# Side-chain substitutions at an antibody interface with Skt5p

The target is Skt5p from the fungus *Rhizophagus irregularis*, represented by a sequence that may be a single domain of the protein. Its site is a helical surface where aromatic and aliphatic side chains lie among charged ones, and the binder is an antibody Fv.

Target sequence: MMLGYCYNNGIGTKINKQKAFELYQNAAILGDDTAQFNLALMYEEGDGITKDIGKAIYWYEKSAKQGDQDAQIKLKNLKKNK

Starting design: VH: QVQLQESGPGLVKPSETLSLTCTVSGFSVTDYDLHWVRQAPGKGLEWLGVITMYGKTQYNTPFTSRLTISVDTSKNQFSLKLSSVTAADTAVYYCAREEIWGFDHWGQGTLVTVSS VL: EIVLTQSPDFQSVTPKEKVTITCRASQSVGKYVHWYQQKPDQSPKLLIKHGSTLASGIPSRFSGSGSGTDFTLTINSLEAEDAATYYCQQDKKSPYTFGQGTKLEIK

Modelled complex:
């Protein structure tokens, strides 16, 4: 999860969106709410992967259920626009 | 168009393993979180467990040692195995699909009776 | 485990009247309560999701409200086909749990 953030943002390494995605996905599957939020962001924007709003909503909901307020805001905005 | 259908033996002997399959159509088992729920005759609904679209399982506490939920992507099916059954496991068993909020589609249910 | 307690267990109701069913959670579940209708010998049918959102194809006489620990399902003008057992369910925290059910009959 922390390593995925570093690859995603170029902290202590070059930006590597594919590696960030893999790290976020592994952590998200294990239940890390921050990884779930960041993975949802990547799906929403198509950042390093093909854009997929359905999967963005899936992961935002998993994160929001754990209390992530940014994910709750994202869900309200995505459902309002759809 | 979206359909779930439970199948398996209606009668299981005590101490044996209850095995059910849910065949789905109109969607892929890899695109939704999928659940098993049961209902003893005349009683309420009891959640058994889930398999996520990424293959992770969670089971209700009383079942953690006896329950296995698995998926067969090639057949578009997911399955339940409940070992060491007793009469208390007699119930209608439902498979269900989780849409973001709640279980939006359910199978018709299948009665499994545990009896000598 | 989060226990959901419904009230009443049973109610006999005259057509066209308003019916209120409550669901109380033993700890906060936010808005992660969903309501189902189950008619005899049928599978459950999703009515209300996430506290108050009407599920697809459900008549507008059904509504839901609440957050935290206290939730309400309302049927504003009861029809004969609404005779069923109603369940609340939480999916905030595993294990997911259902209320004990509320059976509605028509007078």
């Amino acid at each position: 999860m922390m390593l995925g953030y570093c690859y995603n943002n170029g902290i202590g390494t070059k930006i590597n969106k594919q590696k960030a995605f893999e790290l976020y996905q592994n952590a998200a599957i294990l239940g890390d709410d921050t990884a779930q939020f960041n993975l949802a962001l990547m799906y929403e924007e198509g950042d390093g992967i093909t854009k997929d709003i359905g999967k963005a909503i899936y992961w935002y909901e998993k994160s929001a259920k754990q209390g992530d307020q940014d994910a709750q805001i994202k869900l309200k905005n995505l459902k309002k626009n759809k | 168009q979206v359909q779930l259908q439970e199948s398996g033996p209606g009668l299981v002997k005590p101490s044996e393993t209850l095995s059910l399959t849910c065949t789905v159509s109109g969607f892929s088992v890899t695109d939704y979180d999928l659940h098993w729920v049961r209902q003893a005759p005349g009683k309420g609904l009891e959640w058994l467990g889930v398999i996520t679209m990424y293959g992770k399982t969670q089971y209700n506490t009383p079942f953690t040692s006896r329950l296995t939920i698995s998926v067969d992507t090639s057949k578009n099916q997911f399955s339940l195995k409940l070992s060491s059954v007793t009469a208390a496991d007699t119930a209608v068993y439902y498979c269900a699909r989780e849409e973001i909020w709640g279980f939006d589609h359910w199978g018709q249910g299948t009665l499994v009776t545990v009896s000598s | 485990e989060i226990v959901l307690t419904q009230s009443p267990d049973f109610q006999s109701v005259t057509p066209k009247e308003k019916v209120t069913i409550t669901c109380r959670a033993s700890q906060s579940v936010g808005k992660y309560v969903h309501w189902y209708q189950q008619k005899p010998d049928q599978s459950p049918k999703l009515l209300i999701k996430h506290g108050s959102t009407l599920a697809s194809g459900i008549p507008s006489r059904f509504s839901g409200s609440g957050s935290g620990t206290d939730f309400t399902l309302t049927i504003n003008s009861l029809e004969a086909e609404d005779a069923a057992t109603y369940y609340c369910q939480q999916d905030k925290k595993s294990p997911y749990t259902f209320g004990q059910g509320t059976k509605l009959e028509i007078k």

All structures and effects on binding described here come from computation, not experiment. Numbering runs sequentially along each chain rather than by an antibody scheme, and binder residues are labelled heavy or light.

In the starting design, which is the first lead, heavy Asp33, Met53 and Tyr54 surround target Tyr58, with heavy Asp33 also pairing with target Lys62. Heavy Ile100, heavy Trp101 and light Tyr32 meet target Glu61, while light Tyr32, Asp91 and Lys92 engage target Lys65.

1. Per the model, heavy Thr52→Phe with light Lys92→Trp probably lowers affinity sharply. Originally, heavy Thr52 grazes target Tyr58 and light Lys92 hydrogen-bonds to the backbone of target Lys65. The mutant cannot be placed reliably on the target, so no new contacts explain the loss. The starting design remains the current lead.

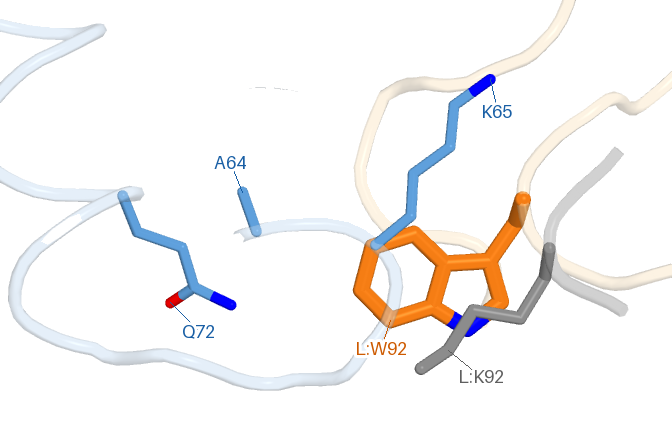
Light Lys92→Trp beside target Ala64, Lys65 and Gln72, with the old side chain gray, the new one orange and target residues blue. The close-ups each come from a single predicted structure, whose polar contacts are dashed; some don't hold up in repeat predictions, and the text doesn't count them.

2. For heavy Thr52→Glu with light Lys31→Glu, predicted affinity is improved. Heavy position 52 exchanges its marginal contact with target Tyr58 for a salt bridge to target Lys62, joining heavy Asp33 at that lysine. Light position 31 has no stable contact before or after, so the bridge is the likelier cause, although it is not tested alone. Both substitutions are carried forward.

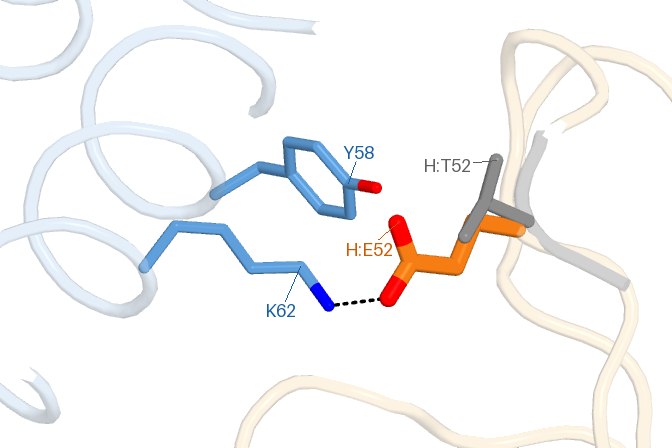
Heavy Thr52→Glu with target Tyr58 and Lys62.

3. The computed binding outcome for light His50→Gln with light Lys92→Leu, against the current lead, is a gain. Light Leu92 gives up the backbone hydrogen bond and packs against target Lys65, plausibly suiting its hydrocarbon stem while removing a nearby positive charge. Light Gln50 brushes target Glu61 and Lys79, where histidine made no lasting contact, and heavy Trp101 gains packing on target Glu61. Both substitutions enter the lead.

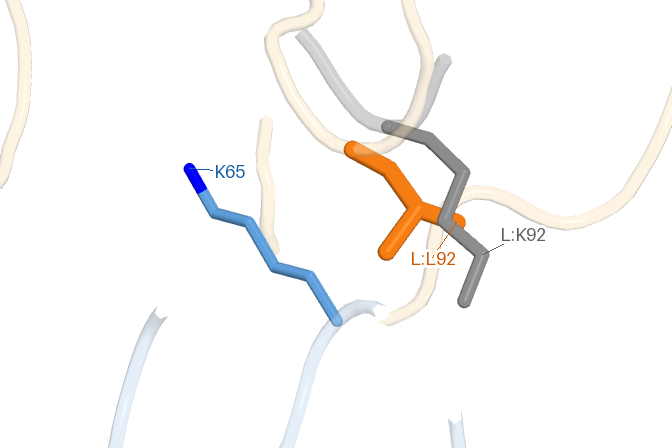
Light Lys92→Leu with target Lys65.

4. According to the prediction, the mutant with heavy Trp101→Met and light Tyr96→Gln binds worse than the current lead. Methionine still lies against target Glu61 but loses the indole's hydrogen bond to it and the packing on target Lys79. Light position 96 loses its faint contact with target Lys65, and light Tyr32 its packing on target Glu61. A new hydrogen bond from light Gln50 to target Lys79 apparently cannot compensate, and the lead stands.

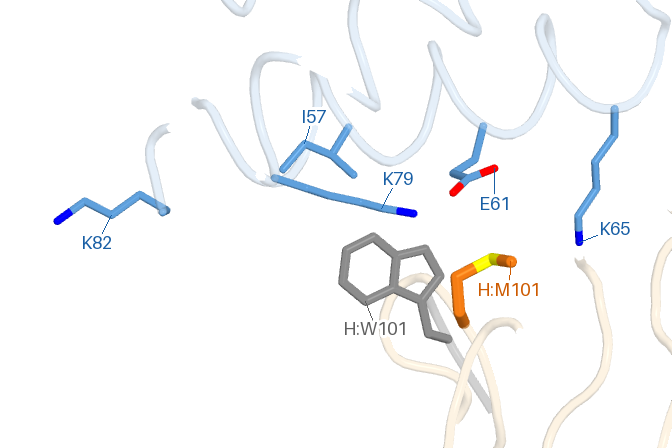
Heavy Trp101→Met with target Ile57, Glu61, Lys65, Lys79 and Lys82.

5. What heavy Glu52→Asp with light Leu92→Lys produces in the model is weaker binding. Aspartate keeps the charge but loses the bridge to target Lys62 and only skims target Tyr58, presumably because it is a methylene shorter. Light Lys92 recovers its hydrogen bond to the backbone of target Lys65 and still packs there, so the contacts point mainly to the heavy chain. Neither substitution is kept.

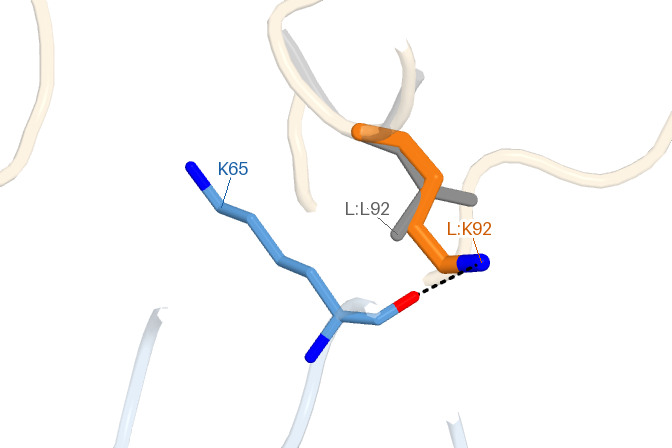
Light Leu92→Lys with target Lys65.

6. Following heavy Ile100→Leu, light Tyr32→Trp and light Tyr96→Glu, predicted affinity decreases. Heavy Leu100 retains target Ile57 but loses target Tyr58. Light Trp32 extends its packing to target Leu75 yet forfeits the hydrogen bond to target Glu61, and light Glu96 makes no stable contact. Heavy Glu98 and light Asp91 now lie close to target Glu61, suggesting added repulsion between acids. The lead is unchanged.

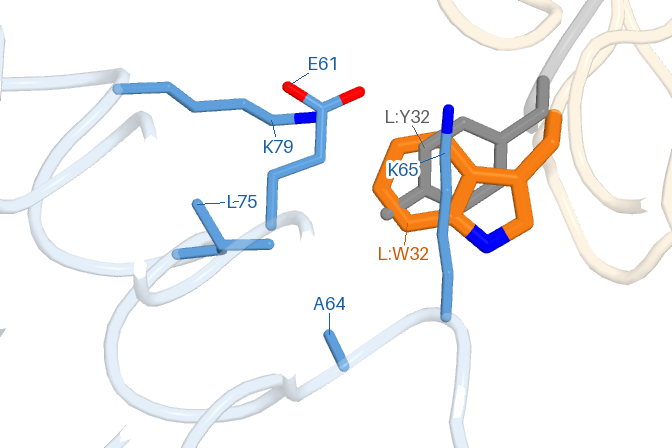
Light Tyr32→Trp with target Glu61, Ala64, Lys65, Leu75 and Lys79.

7. Per the model, light Glu31→Met with light Asp91→Thr probably leaves affinity about the same. Light Thr91 loses the salt bridge to target Lys65 but preserves the hydrogen bond from its own backbone, while light position 31 loses only a glancing contact with target Lys79. The bridge therefore appears dispensable, at least in this pairing. The current lead is retained.

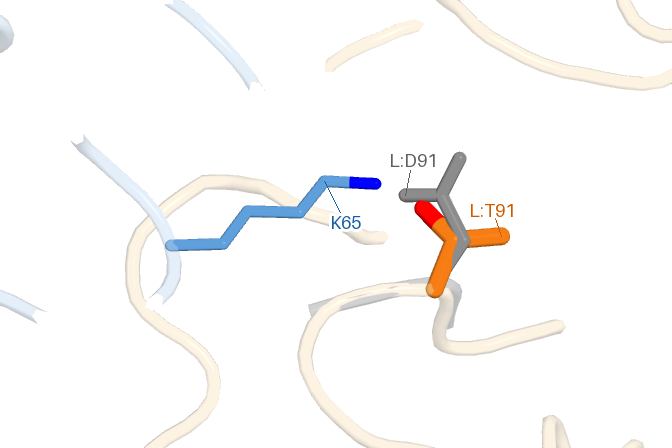
Light Asp91→Thr with target Lys65.

8. For heavy Lys56→Ser, Glu99→Asp and Trp101→Tyr together, computed affinity is improved. Heavy Tyr101 keeps the hydrogen bond and packing with target Glu61, and its ring rests on target Ile57 instead of Lys79, which may offer a better nonpolar fit. Heavy position 56 still just grazes target Ile29, and heavy position 99 still has no stable contact. Credit cannot be divided among the three, and all are carried forward.

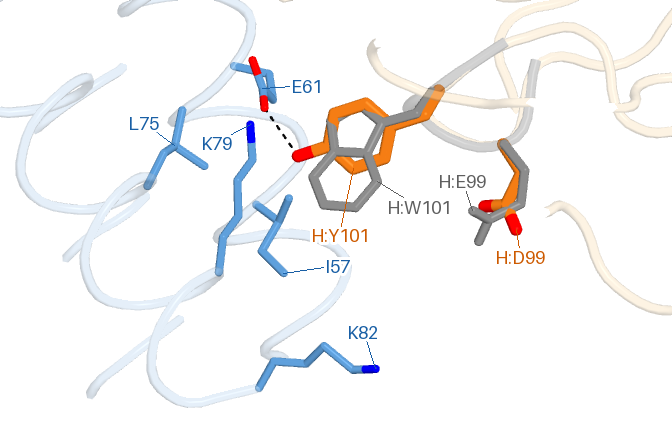
Heavy Trp101→Tyr and Glu99→Asp with target Ile57, Glu61, Leu75, Lys79 and Lys82.

9. The predicted binding outcome for heavy Ser56→Ala with light Asp91→Tyr is a large loss. Light Tyr91 keeps the backbone hydrogen bond to target Lys65 but replaces the salt bridge with packing. Light Tyr32 stops packing on target Glu61, perhaps displaced by the added bulk, and heavy Ala56 loses a faint contact with target Ile29. Heavy Tyr101 and light Gln50 gain contacts with target Lys79, evidently too little to compensate. The lead stands.

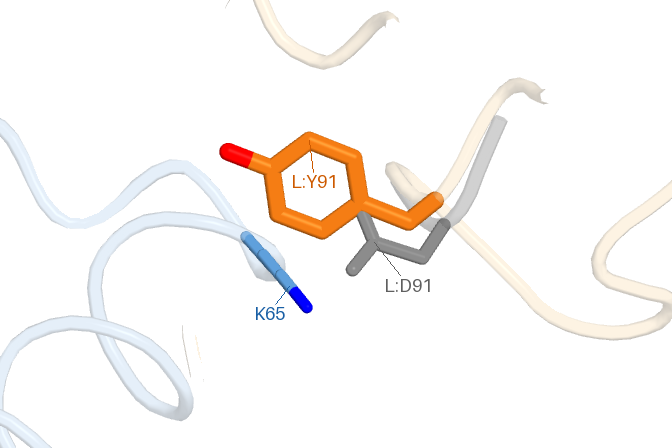
Light Asp91→Tyr with target Lys65.

10. According to the prediction, the mutant with heavy Tyr54→Ile and Tyr101→Asp binds far worse than the current lead. Heavy Ile54 still meets target Ile29 and Trp59 but no longer Tyr58. Heavy Asp101 gains a salt bridge to target Lys79, yet abandons target Ile57 and sets a negative charge beside target Glu61 in place of a hydrogen-bond donor. Lost packing and repulsion probably both contribute, and the mutant is dropped.

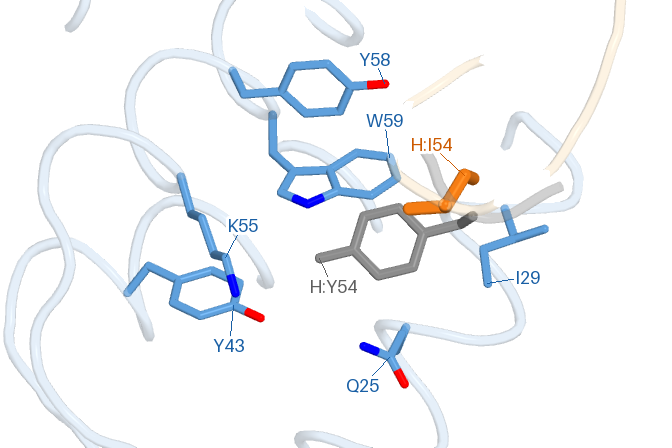
Heavy Tyr54→Ile with target residues including Ile29, Tyr58 and Trp59.

11. What light Asp91→Ile with light Tyr96→Lys produces is much weaker modelled binding. Light Ile91 hardly reaches target Lys65, losing both the salt bridge and the backbone hydrogen bond, and light Lys96 finds no stable partner. Heavy Tyr101 also loses its hold on target Glu61, suggesting a wider disturbance, although light Gln50 gains hydrogen bonds to target Glu61 and Lys79. Neither substitution is kept.

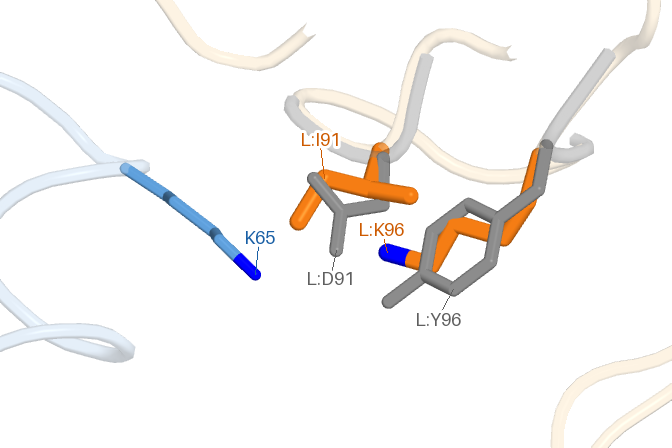
Light Asp91→Ile and Tyr96→Lys with target Lys65.

12. Following heavy Asp33→Ser and Tyr101→Trp, predicted affinity falls steeply. Heavy Asp33 hydrogen-bonds to and packs against target Tyr58 while bridging to target Lys62, whereas serine merely brushes that tyrosine. Heavy Trp101 preserves the contacts with target Ile57 and Glu61 and adds target Lys79, so the visible damage lies at heavy position 33. The lead is unchanged.

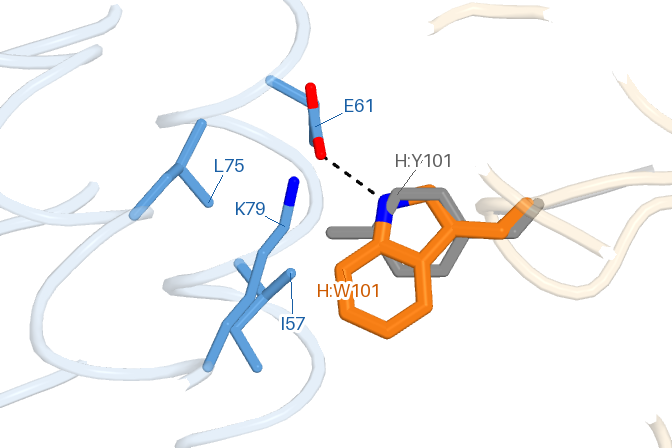
Heavy Tyr101→Trp with target Ile57, Glu61, Leu75 and Lys79.

13. Per the model, heavy Asp33→Ser with light Gln50→Ile probably lowers affinity. Serine again gives up the bonds to target Tyr58 and Lys62, while light position 50 loses only a slight contact with target Glu61. The loss is milder than in the preceding mutant, so the accompanying substitution matters, but its recurrence suggests that heavy Asp33 is an anchor. The lead stands.

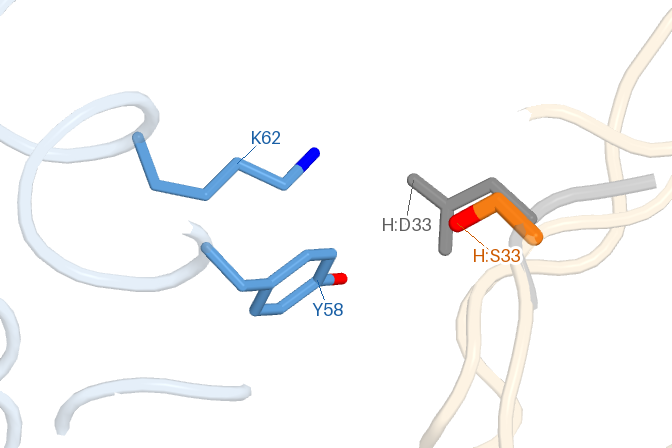
Heavy Asp33→Ser with target Tyr58 and Lys62.

14. For heavy Ile100→Leu with light Tyr32→His, computed affinity is greatly worsened. Both positions lose target Glu61. The differently branched heavy Leu100 packs only against target Ile57 and Tyr58, and light His32 only against target Lys65, probably being too short to make the hydrogen bond that tyrosine supplied. The mutant is dropped.

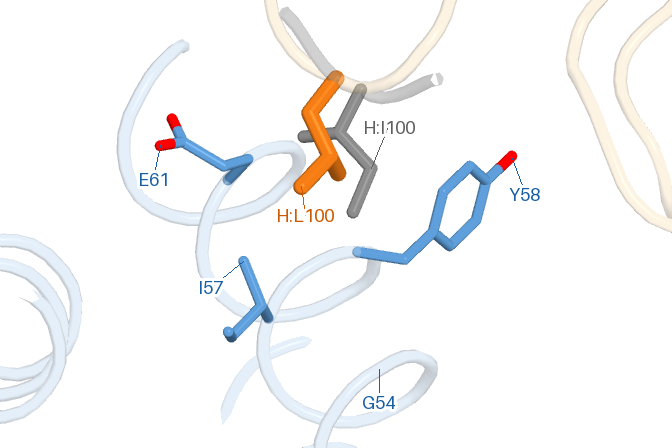
Heavy Ile100→Leu with target Gly54, Ile57, Tyr58 and Glu61.

15. The predicted binding outcome for heavy Glu52→Arg, heavy Tyr54→Asp and light Glu31→Asp is a large loss. Heavy Arg52 confronts target Lys62 with a like charge where there was a salt bridge. Heavy Asp54 keeps target Ile29 but loses target Tyr58 and Trp59, an aromatic surface that a small acid is unlikely to suit. Light Asp31 loses only a marginal contact with target Lys79. None is carried forward.

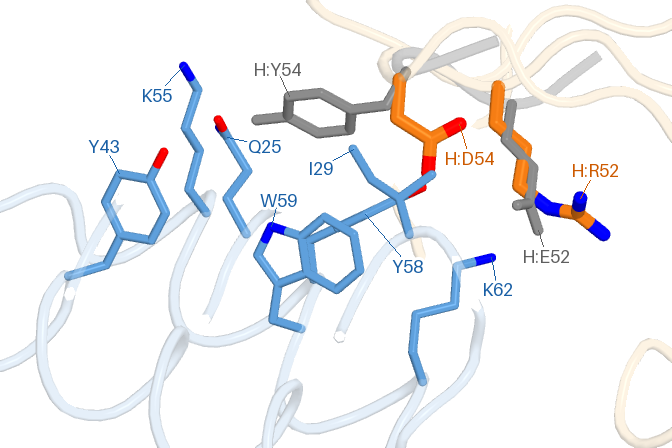
Heavy Tyr54→Asp and Glu52→Arg with target residues including Ile29, Tyr58, Trp59 and Lys62.

16. According to the prediction, the mutant with heavy Gln58→Asn and light Gly51→Ala binds about as well as the current lead. Neither position holds a stable target contact before or after, consistent with modest changes being tolerated outside the interface. The lead is retained.

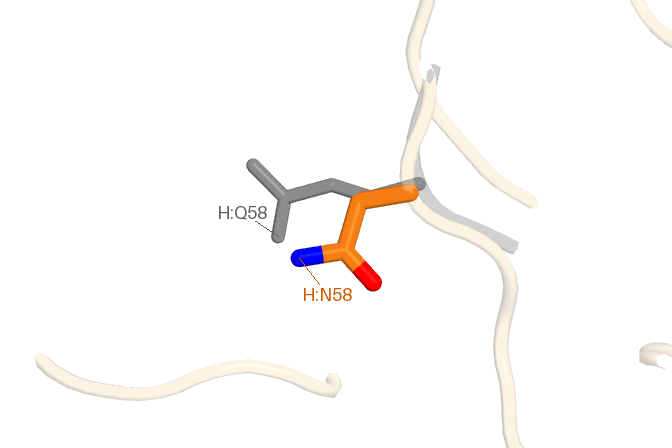
Heavy Gln58→Asn, with no target residue near enough to be drawn.

17. What heavy Tyr101→Phe with light Tyr96→Phe produces in the model is much weaker binding. Each residue loses only a hydroxyl, yet heavy Phe101 leaves target Ile57 and Glu61 to lie against target Lys79, and light Phe96 no longer grazes target Lys65. The hydrogen bond to target Glu61 may be what positions the heavy-chain ring, although a role for the light-chain hydroxyl cannot be excluded. The lead stands.

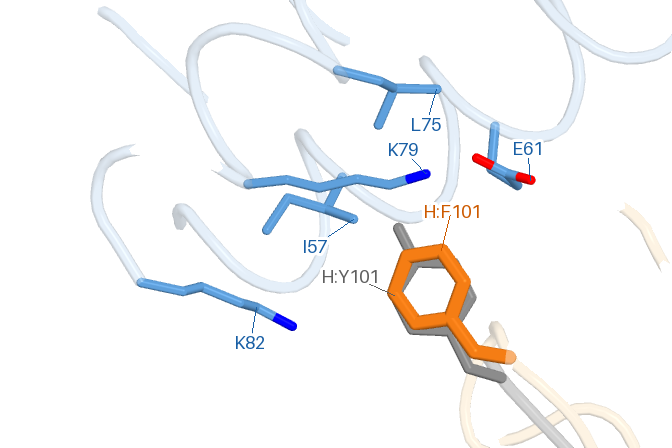
Heavy Tyr101→Phe with target Ile57, Glu61, Leu75, Lys79 and Lys82.

18. Following light Tyr32→Lys and Asp91→His, predicted affinity decreases sharply. Light Lys32 forms a salt bridge with target Glu61, but it loses the ring's packing on target Glu61 and Lys65 and brings a positive charge near target Lys79. Light His91 keeps the backbone hydrogen bond to target Lys65 and trades the salt bridge for a further hydrogen bond. The new ion pair seems not to repay these costs, and neither substitution is kept.

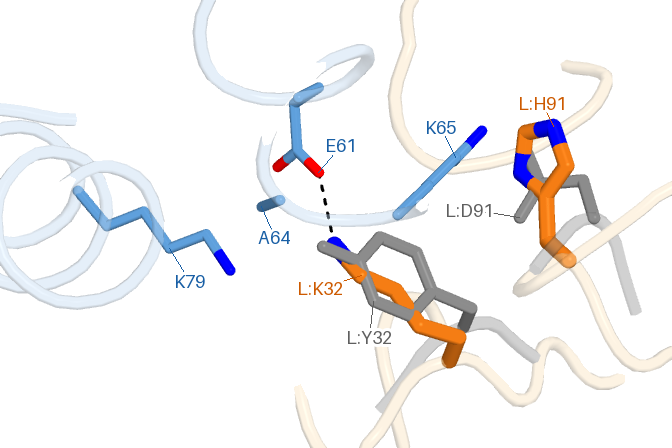
Light Tyr32→Lys and Asp91→His with target Glu61, Ala64, Lys65 and Lys79.

The best design overall is mutant 8, which has a confidently modelled interface and is predicted to bind far better than the start. It carries heavy Thr52→Glu, Lys56→Ser, Glu99→Asp and Trp101→Tyr, with light Lys31→Glu, His50→Gln and Lys92→Leu.

Final design: VH: QVQLQESGPGLVKPSETLSLTCTVSGFSVTDYDLHWVRQAPGKGLEWLGVIEMYGSTQYNTPFTSRLTISVDTSKNQFSLKLSSVTAADTAVYYCAREDIYGFDHWGQGTLVTVSS VL: EIVLTQSPDFQSVTPKEKVTITCRASQSVGEYVHWYQQKPDQSPKLLIKQGSTLASGIPSRFSGSGSGTDFTLTINSLEAEDAATYYCQQDLKSPYTFGQGTKLEIK

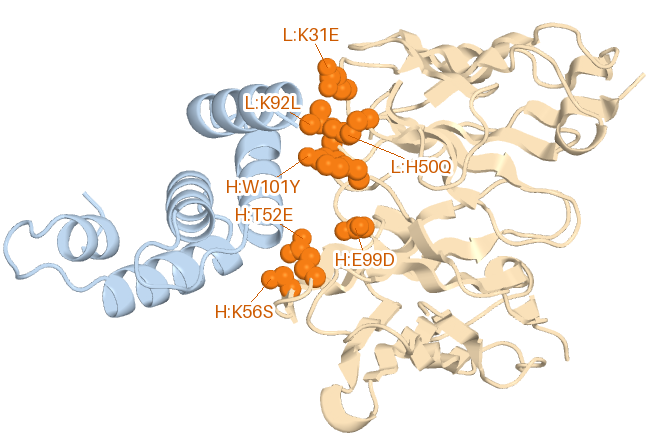
The final complex, with the target pale blue, the binder pale orange and side chains that differ from the start as orange spheres.

Because every mutant combines substitutions, preferences at single positions remain inferences. Around target Tyr58 and Lys62, the predictions favor acids with adequate reach: aspartate at heavy 33 and glutamate at heavy 52. Beside them, heavy Tyr54 covers target Ile29, Tyr58 and Trp59, supported by heavy Met53, which is never varied. Around target Ile57 and Glu61, they favor isoleucine at heavy 100 and rings that donate a hydrogen bond to the glutamate, with tyrosine faring best at heavy 101 and light 32. At target Lys65, they favor leucine at light 92 and a small polar residue, aspartate or threonine, that preserves the backbone hydrogen bond from light 91.

The predictions disfavor larger or nonpolar residues at light 91, loss of the acid at heavy 33, loss of the ring at heavy 54, and loss of the hydrogen bonds to target Glu61. They also disfavor like charges near target Glu61, Lys62 or Lys79. Target Glu61 and Lys79 lie close enough that a charge pairing with one can repel the other, so the favored partner there is a neutral, hydrogen-bonding aromatic side chain.